Substitutions in a minibinder against a glycine cleavage system H protein

The target was the glycine cleavage system H protein from a Dehalococcoidia bacterium, a member of a family of small lipoyl carrier proteins.

Target sequence: MGEGEPTQTPHDLAYSNDHLWVRRDGGEALLGVTAFACDQLGEIVYVELPEAGTVLHQDEPFGVIESVKSVSDLFAPVSGLVVERNDAAVGAPEVIGQSPYGEGWLLRVSVGDEGEMDSLMDATTYRETFLGD

The starting design was a helical minibinder of 71 residues: SNHMSEEERARERRKEILRMVDQLLREGEERGMTEEIYEEIERILYRYEEENPQLVKNLFKLLEKVREENQ

Structure prediction before any mutation:
């Protein structure tokens, strides 16, 4: 349910200062980029993502997202083991900007440190910090 | 010598390709998207197609979207 793109900020997600969202599902989580980040980047044409089996470390770069206008490193919002990469997004990166919270997800991870979730923002805090709400 | 990794060289080449396309798209935004501008972008894309087929495929998709939005 959009509240207006690119300002859409689903309330059921946690958010990092580097504009990744985290959706928890038990001991696993989906990771993606926020609609705000996609708006800042412009049309996404390339993404580099680690394969399943890679270990992520919170706040360290794990991939790259590129548009015609801009290139941005992707920083891990939580530590964990990559269990699935969204190969549809790798093959058709435009989906990331078109559906950042749905089909445009990037990685599914097995969360390695549950306490790291406490360092993330809720939707209200993210909006106040970056969107001026 | 392996001063830069293959990944670093590939990223730098992608940045170069993207910068050339960005420059032409900006020119079109300022002065109007002409067939000459589309053809220049397409020449860049064909030049790099064998080197980076995935990026080029994605840039052709972007170019199609730009054509549709300007028509």
């Amino acid at each position: 349910m959009g509240e207006g793109e690119p300002t859409q900020t689903p309330h059921d997600l946690a958010y990092s200062n580097d504009h990744l969202w985290v959706r928890r599902d038990g001991g696993e989580a989906l990771l993606g980029v926020t609609a705000f980040a996609c708006d800042q980047l412009g049309e996404i044409v390339y993404v580099e993502l680690p394969e399943a089996g890679t270990v992520l470390h919170q706040d360290e770069p794990f991939g790259v997202i590129e548009s015609v206008k801009s290139v941005s490193d992707l920083f891990a919002p939580v530590s964990g083991l990559v269990v699935e990469r969204n190969d549809a997004a790798v093959g058709a990166p435009e989906v990331i900007g078109q559906s950042p919270y749905g089909e445009g997800w990037l990685l599914r991870v097995s969360v390695g440190d549950e306490g790291e979730m406490d360092s993330l923002m809720d939707a209200t805090t993210y909006r106040e910090t970056f969107l001026g709400d | 010598s392996n001063h830069m990794s293959e990944e670093e060289r590939a990223r730098e080449r992608r940045k170069e390709i993207l910068r050339m396309v960005d420059q032409l798209l900006r020119e079109g935004e300022e002065r109007g998207m002409t067939e000459e501008i589309y053809e220049e972008i397409e020449r860049i894309l064909y030049r790099y197609e064998e080197e980076n087929p995935q990026l080029v495929k994605n840039l052709f998709k972007l170019l199609e979207k730009v054509r549709e939005e300007n028509q």

The site on the target centered on strand residues V45, Y46, E48, V64, E66 and V71, which mixed hydrophobic and acidic side chains. Beside them lay the loop residues E43, S67, V68 and K69, and a helical stretch bearing V90, G91, P93 and E94. The binder faced this surface with its first and third helices.

All structures and binding effects described here were computed, and none was tested by experiment. Each variant was compared with the parent sequence, meaning the best design at that point.

1. The first variant combined L to T at position 18 with N to Y at position 58, and it scored far below the parent sequence. In the binder's first helix, L18 had rested against the target's V68. In the third, N58 had hydrogen bonded to the backbone of target V45 while lying against V45 and P93. The variant could not be placed reliably on the target, so its contacts were unknown. A shorter, more polar threonine may have covered V68 poorly, and tyrosine may have been too bulky to keep the backbone bond, but the two effects could not be separated. Neither substitution was kept.

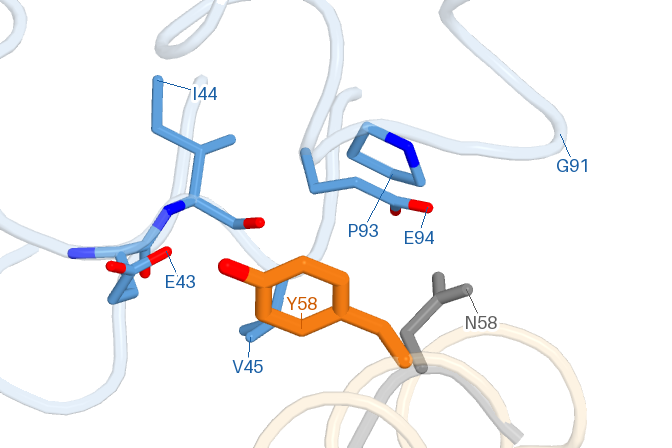
N to Y at position 58, with the variant laid onto the earlier design's pose near E43, V45, P93 and E94, showing the old side chain in gray, the new one in orange and target residues in blue. Dashes in these pictures mark polar contacts in a single prediction; the text counts only contacts that most of the models share.

2. With L to F at position 18 and K to Y at position 65, predicted affinity fell sharply. Binder K65, in the third helix, had lain along the target's E43 and formed a salt bridge with it, a charge pairing that tyrosine could not supply. Phenylalanine put a rigid ring where leucine had met target V68. No dependable complex emerged, and this pair alone could not show which change mattered. Both were dropped.

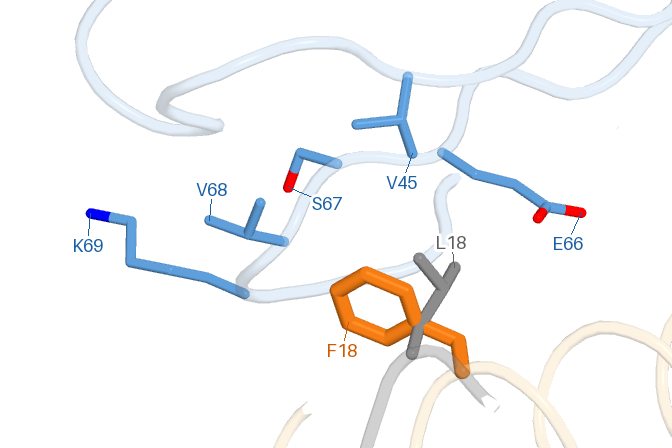
L to F at position 18, shown with target residues V45 and E66 through K69.

3. Changing L to K at position 55 gave a variant that underperformed badly in silico. This leucine in the binder's third helix had been seated against the target's V45 and Y46, on the hydrophobic part of the strand. The variant's binding mode was uncertain. A charged amine is costly to shield from water, which probably made lysine a poor partner for that patch. The parent sequence stood.

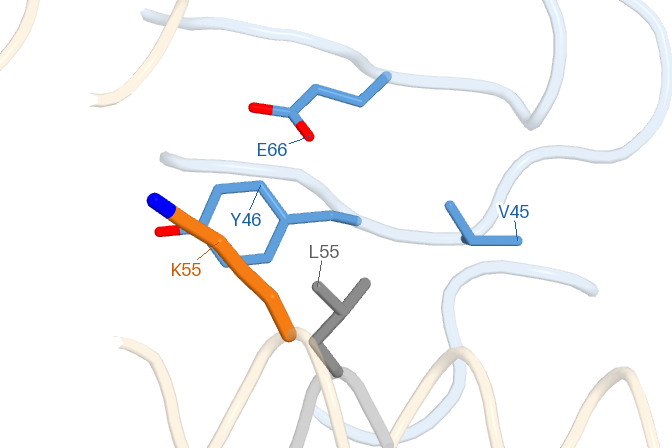
L to K at position 55, beside the target's V45, Y46 and E66.

4. The substitution L to F at position 18, now made alone, scored far below the parent sequence and was discarded. Once more the model gave no trustworthy arrangement to replace the one in which binder L18 touched target V68. The phenylalanine was therefore enough to cause a loss like that of variant 2, leaving the effect of tyrosine at position 65 unknown. Since both leucine and phenylalanine are hydrophobic, the space beside V68 seemed to demand a particular size and shape as well.

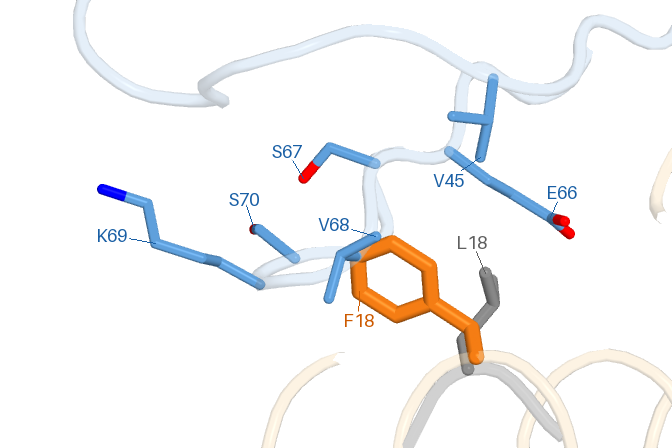
L to F at position 18, with the variant superimposed on the earlier design's pose near target V45 and E66 through S70.

5. Predicted affinity dropped steeply with R to M at position 14. From the binder's first helix, R14 had lain against the target's Y46 and E66 and made salt bridges with E48 and E66. Methionine offered a long, flexible chain but no group that could donate a hydrogen bond to a carboxylate. The variant found no well-defined position on the target, suggesting that nonpolar bulk was insufficient among these acidic residues. Arginine was retained.

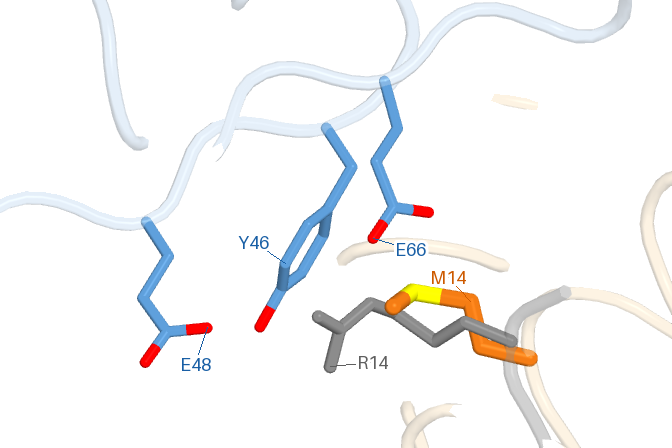
R to M at position 14, with target residues Y46, E48 and E66.

6. A variant carrying A to S at position 10 and D to K at position 22, both in the first helix, outperformed the parent sequence in silico. Binder position 10 had no persistent contact with the target as either residue. At position 22, aspartate had touched target V68, and lysine kept that contact while adding a hydrogen bond to the backbone of target K69. Elsewhere, binder K15 lost its contact with target V71. Lysine's reach and its ability to donate a bond to a backbone carbonyl offered a plausible explanation, although neither substitution was tested alone. Both were carried forward in the new parent sequence.

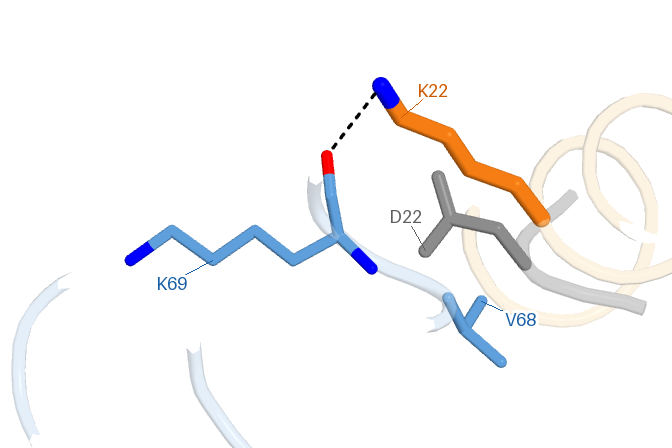
D to K at position 22, next to the target's V68 and K69.

7. The variant with R to H at position 11 scored far below the parent sequence. Binder R11, in the first helix, had formed a salt bridge with the target's E48 and leaned on V64. Histidine is shorter and mostly uncharged at neutral pH, so it may have lacked both the reach and the charge to engage E48. The modeled complex was too uncertain to confirm this, and the substitution was set aside.

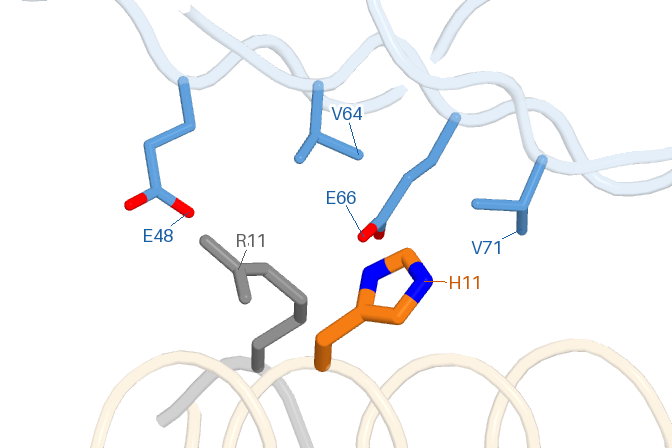
R to H at position 11, shown with target E48, V64, E66 and V71.

8. After L to A at position 55, predicted affinity fell by a wide margin. Alanine removed most of the binder side chain that had covered target V45 and Y46, and no convincing docked structure remained. Unlike the earlier lysine, it introduced no charge, which suggested that the patch needed to be filled as well as kept nonpolar. Leucine stayed.

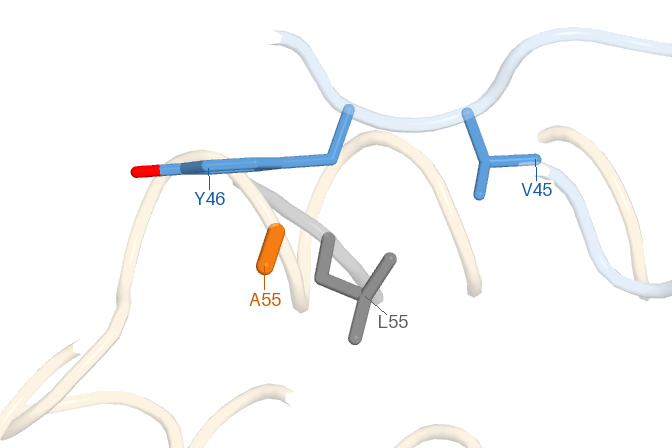
L to A at position 55, opposite the target's V45 and Y46.

9. Substituting L to A at position 18 also produced a variant that underperformed heavily in silico. In the current parent sequence, binder L18 lay against both E66 and V68 of the target. The alanine variant had no reliable placement, and its methyl group was probably too small to span those residues. With phenylalanine also disfavored, the position appeared to accept only a narrow range of shapes. The parent sequence was unchanged.

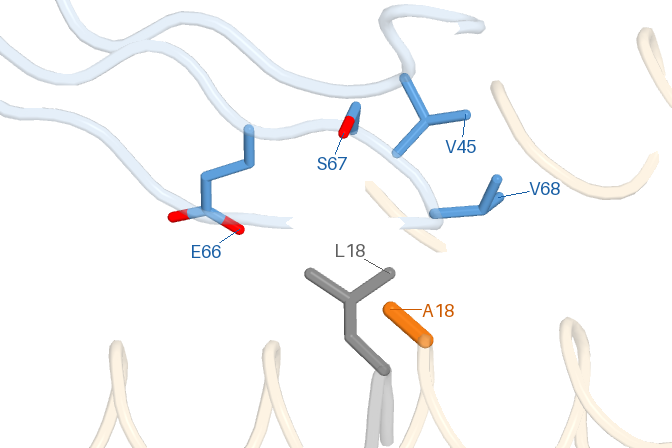
L to A at position 18, near target V45, E66, S67 and V68.

10. Together, L to K at position 18 and L to F at position 62 scored far below the parent sequence. Binder K18 kept leucine's contact with target V68, formed a salt bridge with E66 and hydrogen bonded to the backbone of S67. In the third helix, F62 rested on target E43 and V68, as L62 had. However, binder K22 lost its contact with V68 and its bond to the K69 backbone, and binder R11 no longer touched target V64. The new polar interactions may not have repaid these losses or the cost of bringing a charge into leucine's place, but the phenylalanine could also have been responsible. Neither substitution was adopted.

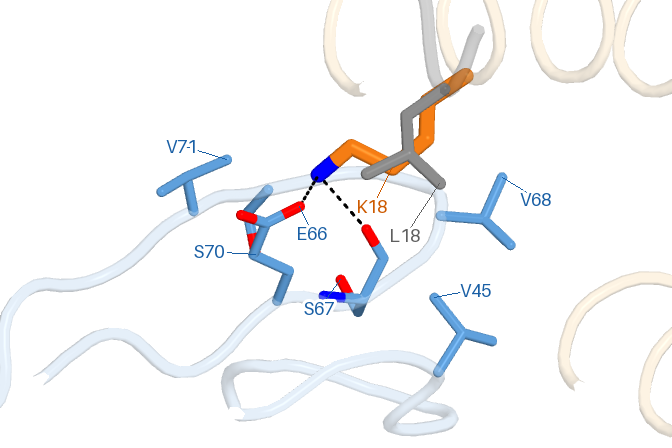
L to K at position 18, among target residues V45, E66, S67, V68, S70 and V71.

11. Pairing L to M at position 55 with L to T at position 62 lowered predicted affinity greatly. The two leucines of the binder's third helix had covered neighboring parts of the target, L55 at V45 and Y46, and L62 at E43 and V68. Methionine kept the hydrophobic character but lacked leucine's branching, while threonine was shorter and less favorable in a helix. The model did not settle on a credible complex, and either substitution might have accounted for that. Both leucines were retained.

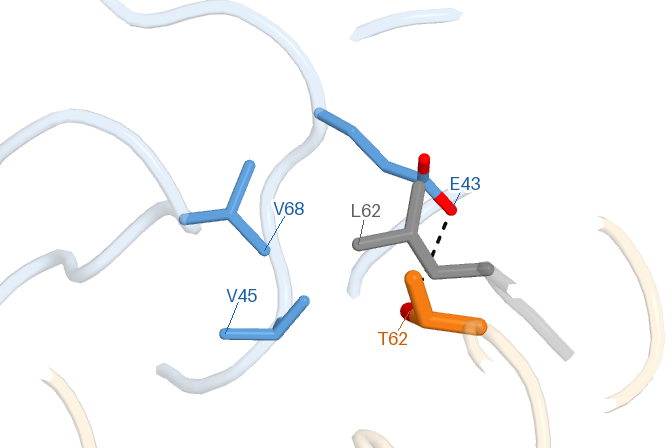
L to T at position 62, with the target's E43, V45 and V68.

12. The combination of R to K at position 11 and N to A at position 58 underperformed the parent sequence severely in silico. Lysine preserved the charge with which binder R11 had engaged target E48, though not arginine's broad guanidinium group. Alanine removed the amide through which binder N58 had probably bonded to the target's V45 backbone, along with some surface facing P93. The variant's orientation on the target was unresolved, and the pairing left open whether lysine alone would have been tolerated. It was not carried forward.

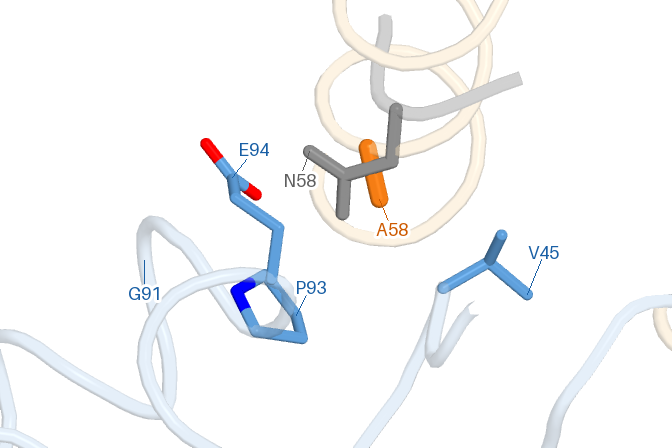
N to A at position 58, shown with target V45, G91, P93 and E94.

13. With Q to L at position 54, predicted affinity rose. Near the start of the binder's third helix, glutamine had touched target Y46 and hydrogen bonded to the backbone of V90. Leucine gave up that bond and settled against Y46 and G91. A hydrogen bond at the rim of an interface competes with water, so covering the tyrosine ring and the surface left open by glycine may have been worth more. This variant became the parent sequence.

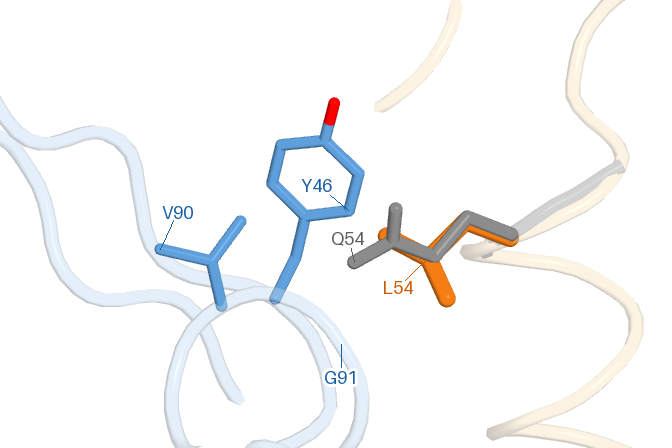
Q to L at position 54, beside target residues Y46, V90 and G91.

14. The variant with N to E at position 52 scored above the parent sequence and replaced it. This residue sat in the binder loop leading into the third helix and made no lasting contact with the target before or after the substitution. Elsewhere, binder V21 gained a contact with target V68. A small shift in how the helices sat was possible, but the contacts at position 52 did not explain the improvement.

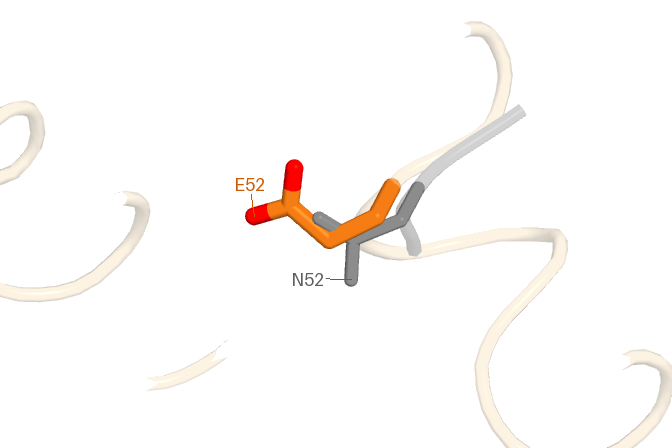
N to E at position 52, with no target residue close enough to be drawn.

15. Changing R to H at position 14 left predicted affinity about level. Histidine still lay against the target's Y46 and E66, and it made a hydrogen bond to E66 in place of arginine's salt bridges with E48 and E66. Set beside the methionine result, obtained in an earlier parent sequence, this suggested that the position needed packing plus a polar partner for E66, and that a full positive charge was optional. With no gain, arginine stayed.

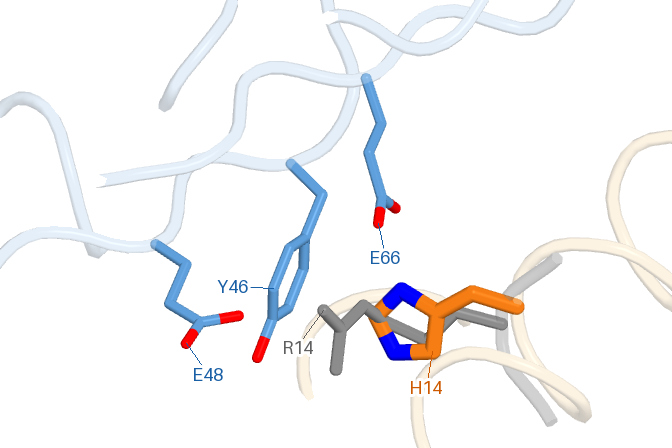
R to H at position 14, near the target's Y46, E48 and E66.

16. A variant with L to F at position 54 underperformed the parent sequence in silico. The ring kept leucine's contacts with target Y46 and G91 and also reached V90. At the same time, binder E7 came close to target E48, bringing like charges together. The larger side chain may have nudged the binder into a less favorable position, outweighing the added contact. Leucine was kept.

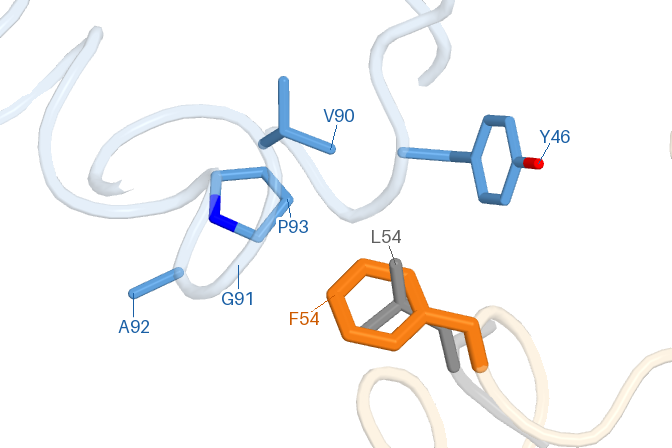
L to F at position 54, with target Y46 and V90 through P93.

17. The substitution L to F at position 55 scored far below the parent sequence and was rejected. Binder F55 lay against target V45 and Y46, the same partners as leucine, so the contacts did not account for the loss. Taken with the lysine and alanine variants, the result suggested a closely fitted space that suited leucine's size and branching better than a flat aromatic ring.

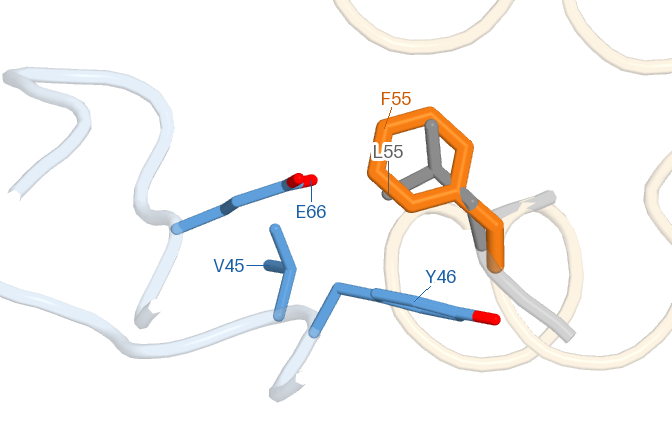
L to F at position 55, beside target V45, Y46 and E66.

18. Predicted affinity fell a long way with R to G at position 14. Glycine left the binder no side chain to lie against target Y46 or to engage E48 and E66, and its flexibility may also have weakened the first helix. The variant had no dependable bound structure. The result fitted the idea that this position needed both bulk and a hydrogen bond donor, which arginine and histidine each provided. The parent sequence remained in place.

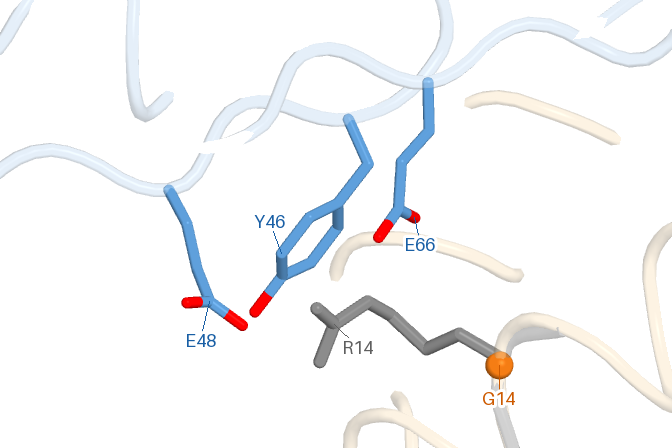
R to G at position 14, with the variant overlaid on the earlier design's pose near target Y46, E48 and E66.

The best design overall was variant 14, which carried A to S at position 10, D to K at position 22, N to E at position 52 and Q to L at position 54. It scored far above the starting design, and its interface was modeled with confidence.

Final sequence: SNHMSEEERSRERRKEILRMVKQLLREGEERGMTEEIYEEIERILYRYEEEEPLLVKNLFKLLEKVREENQ

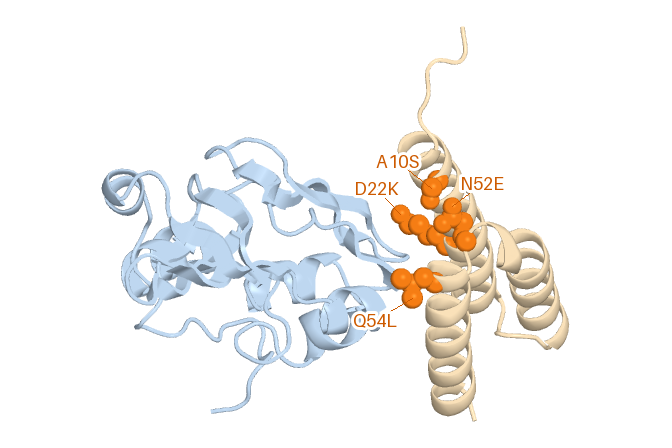
The whole final complex, with the target in pale blue, the binder in pale orange and the side chains that differ from the start as orange spheres.

For this target, the predictions favored closely fitted aliphatic side chains on the exposed hydrophobic patches. Binder L55 on target V45 and Y46, and binder L18 on target E66 and V68, tolerated none of the replacements tried. Alanine or phenylalanine alone was strongly disfavored at either position, as was lysine at position 55. At the rim by target Y46 and G91, binder position 54 did better with leucine than with glutamine or phenylalanine.

On the acidic part of the strand, the predictions favored polar side chains with enough reach. Binder position 11 preferred arginine to histidine opposite target E48. Position 14 accepted arginine or histidine against target Y46 and E66, while methionine and glycine were choices to avoid. Lysine at binder position 22, reaching the target's K69 backbone, was favored in combination with serine at position 10, and glutamate at position 52 helped without a clear structural reason.

The remaining support came from binder N58 at the target's V45 backbone, V21 and L59 on the target's V68 and V45 respectively, L62 and K65 at target E43, and K61 at target E94. None of these positions was varied alone, so their requirements were less certain. Overall, the models favored preserving the fit of the central leucines and the polar partners of E48 and E66, and seeking gains around the edges of the interface.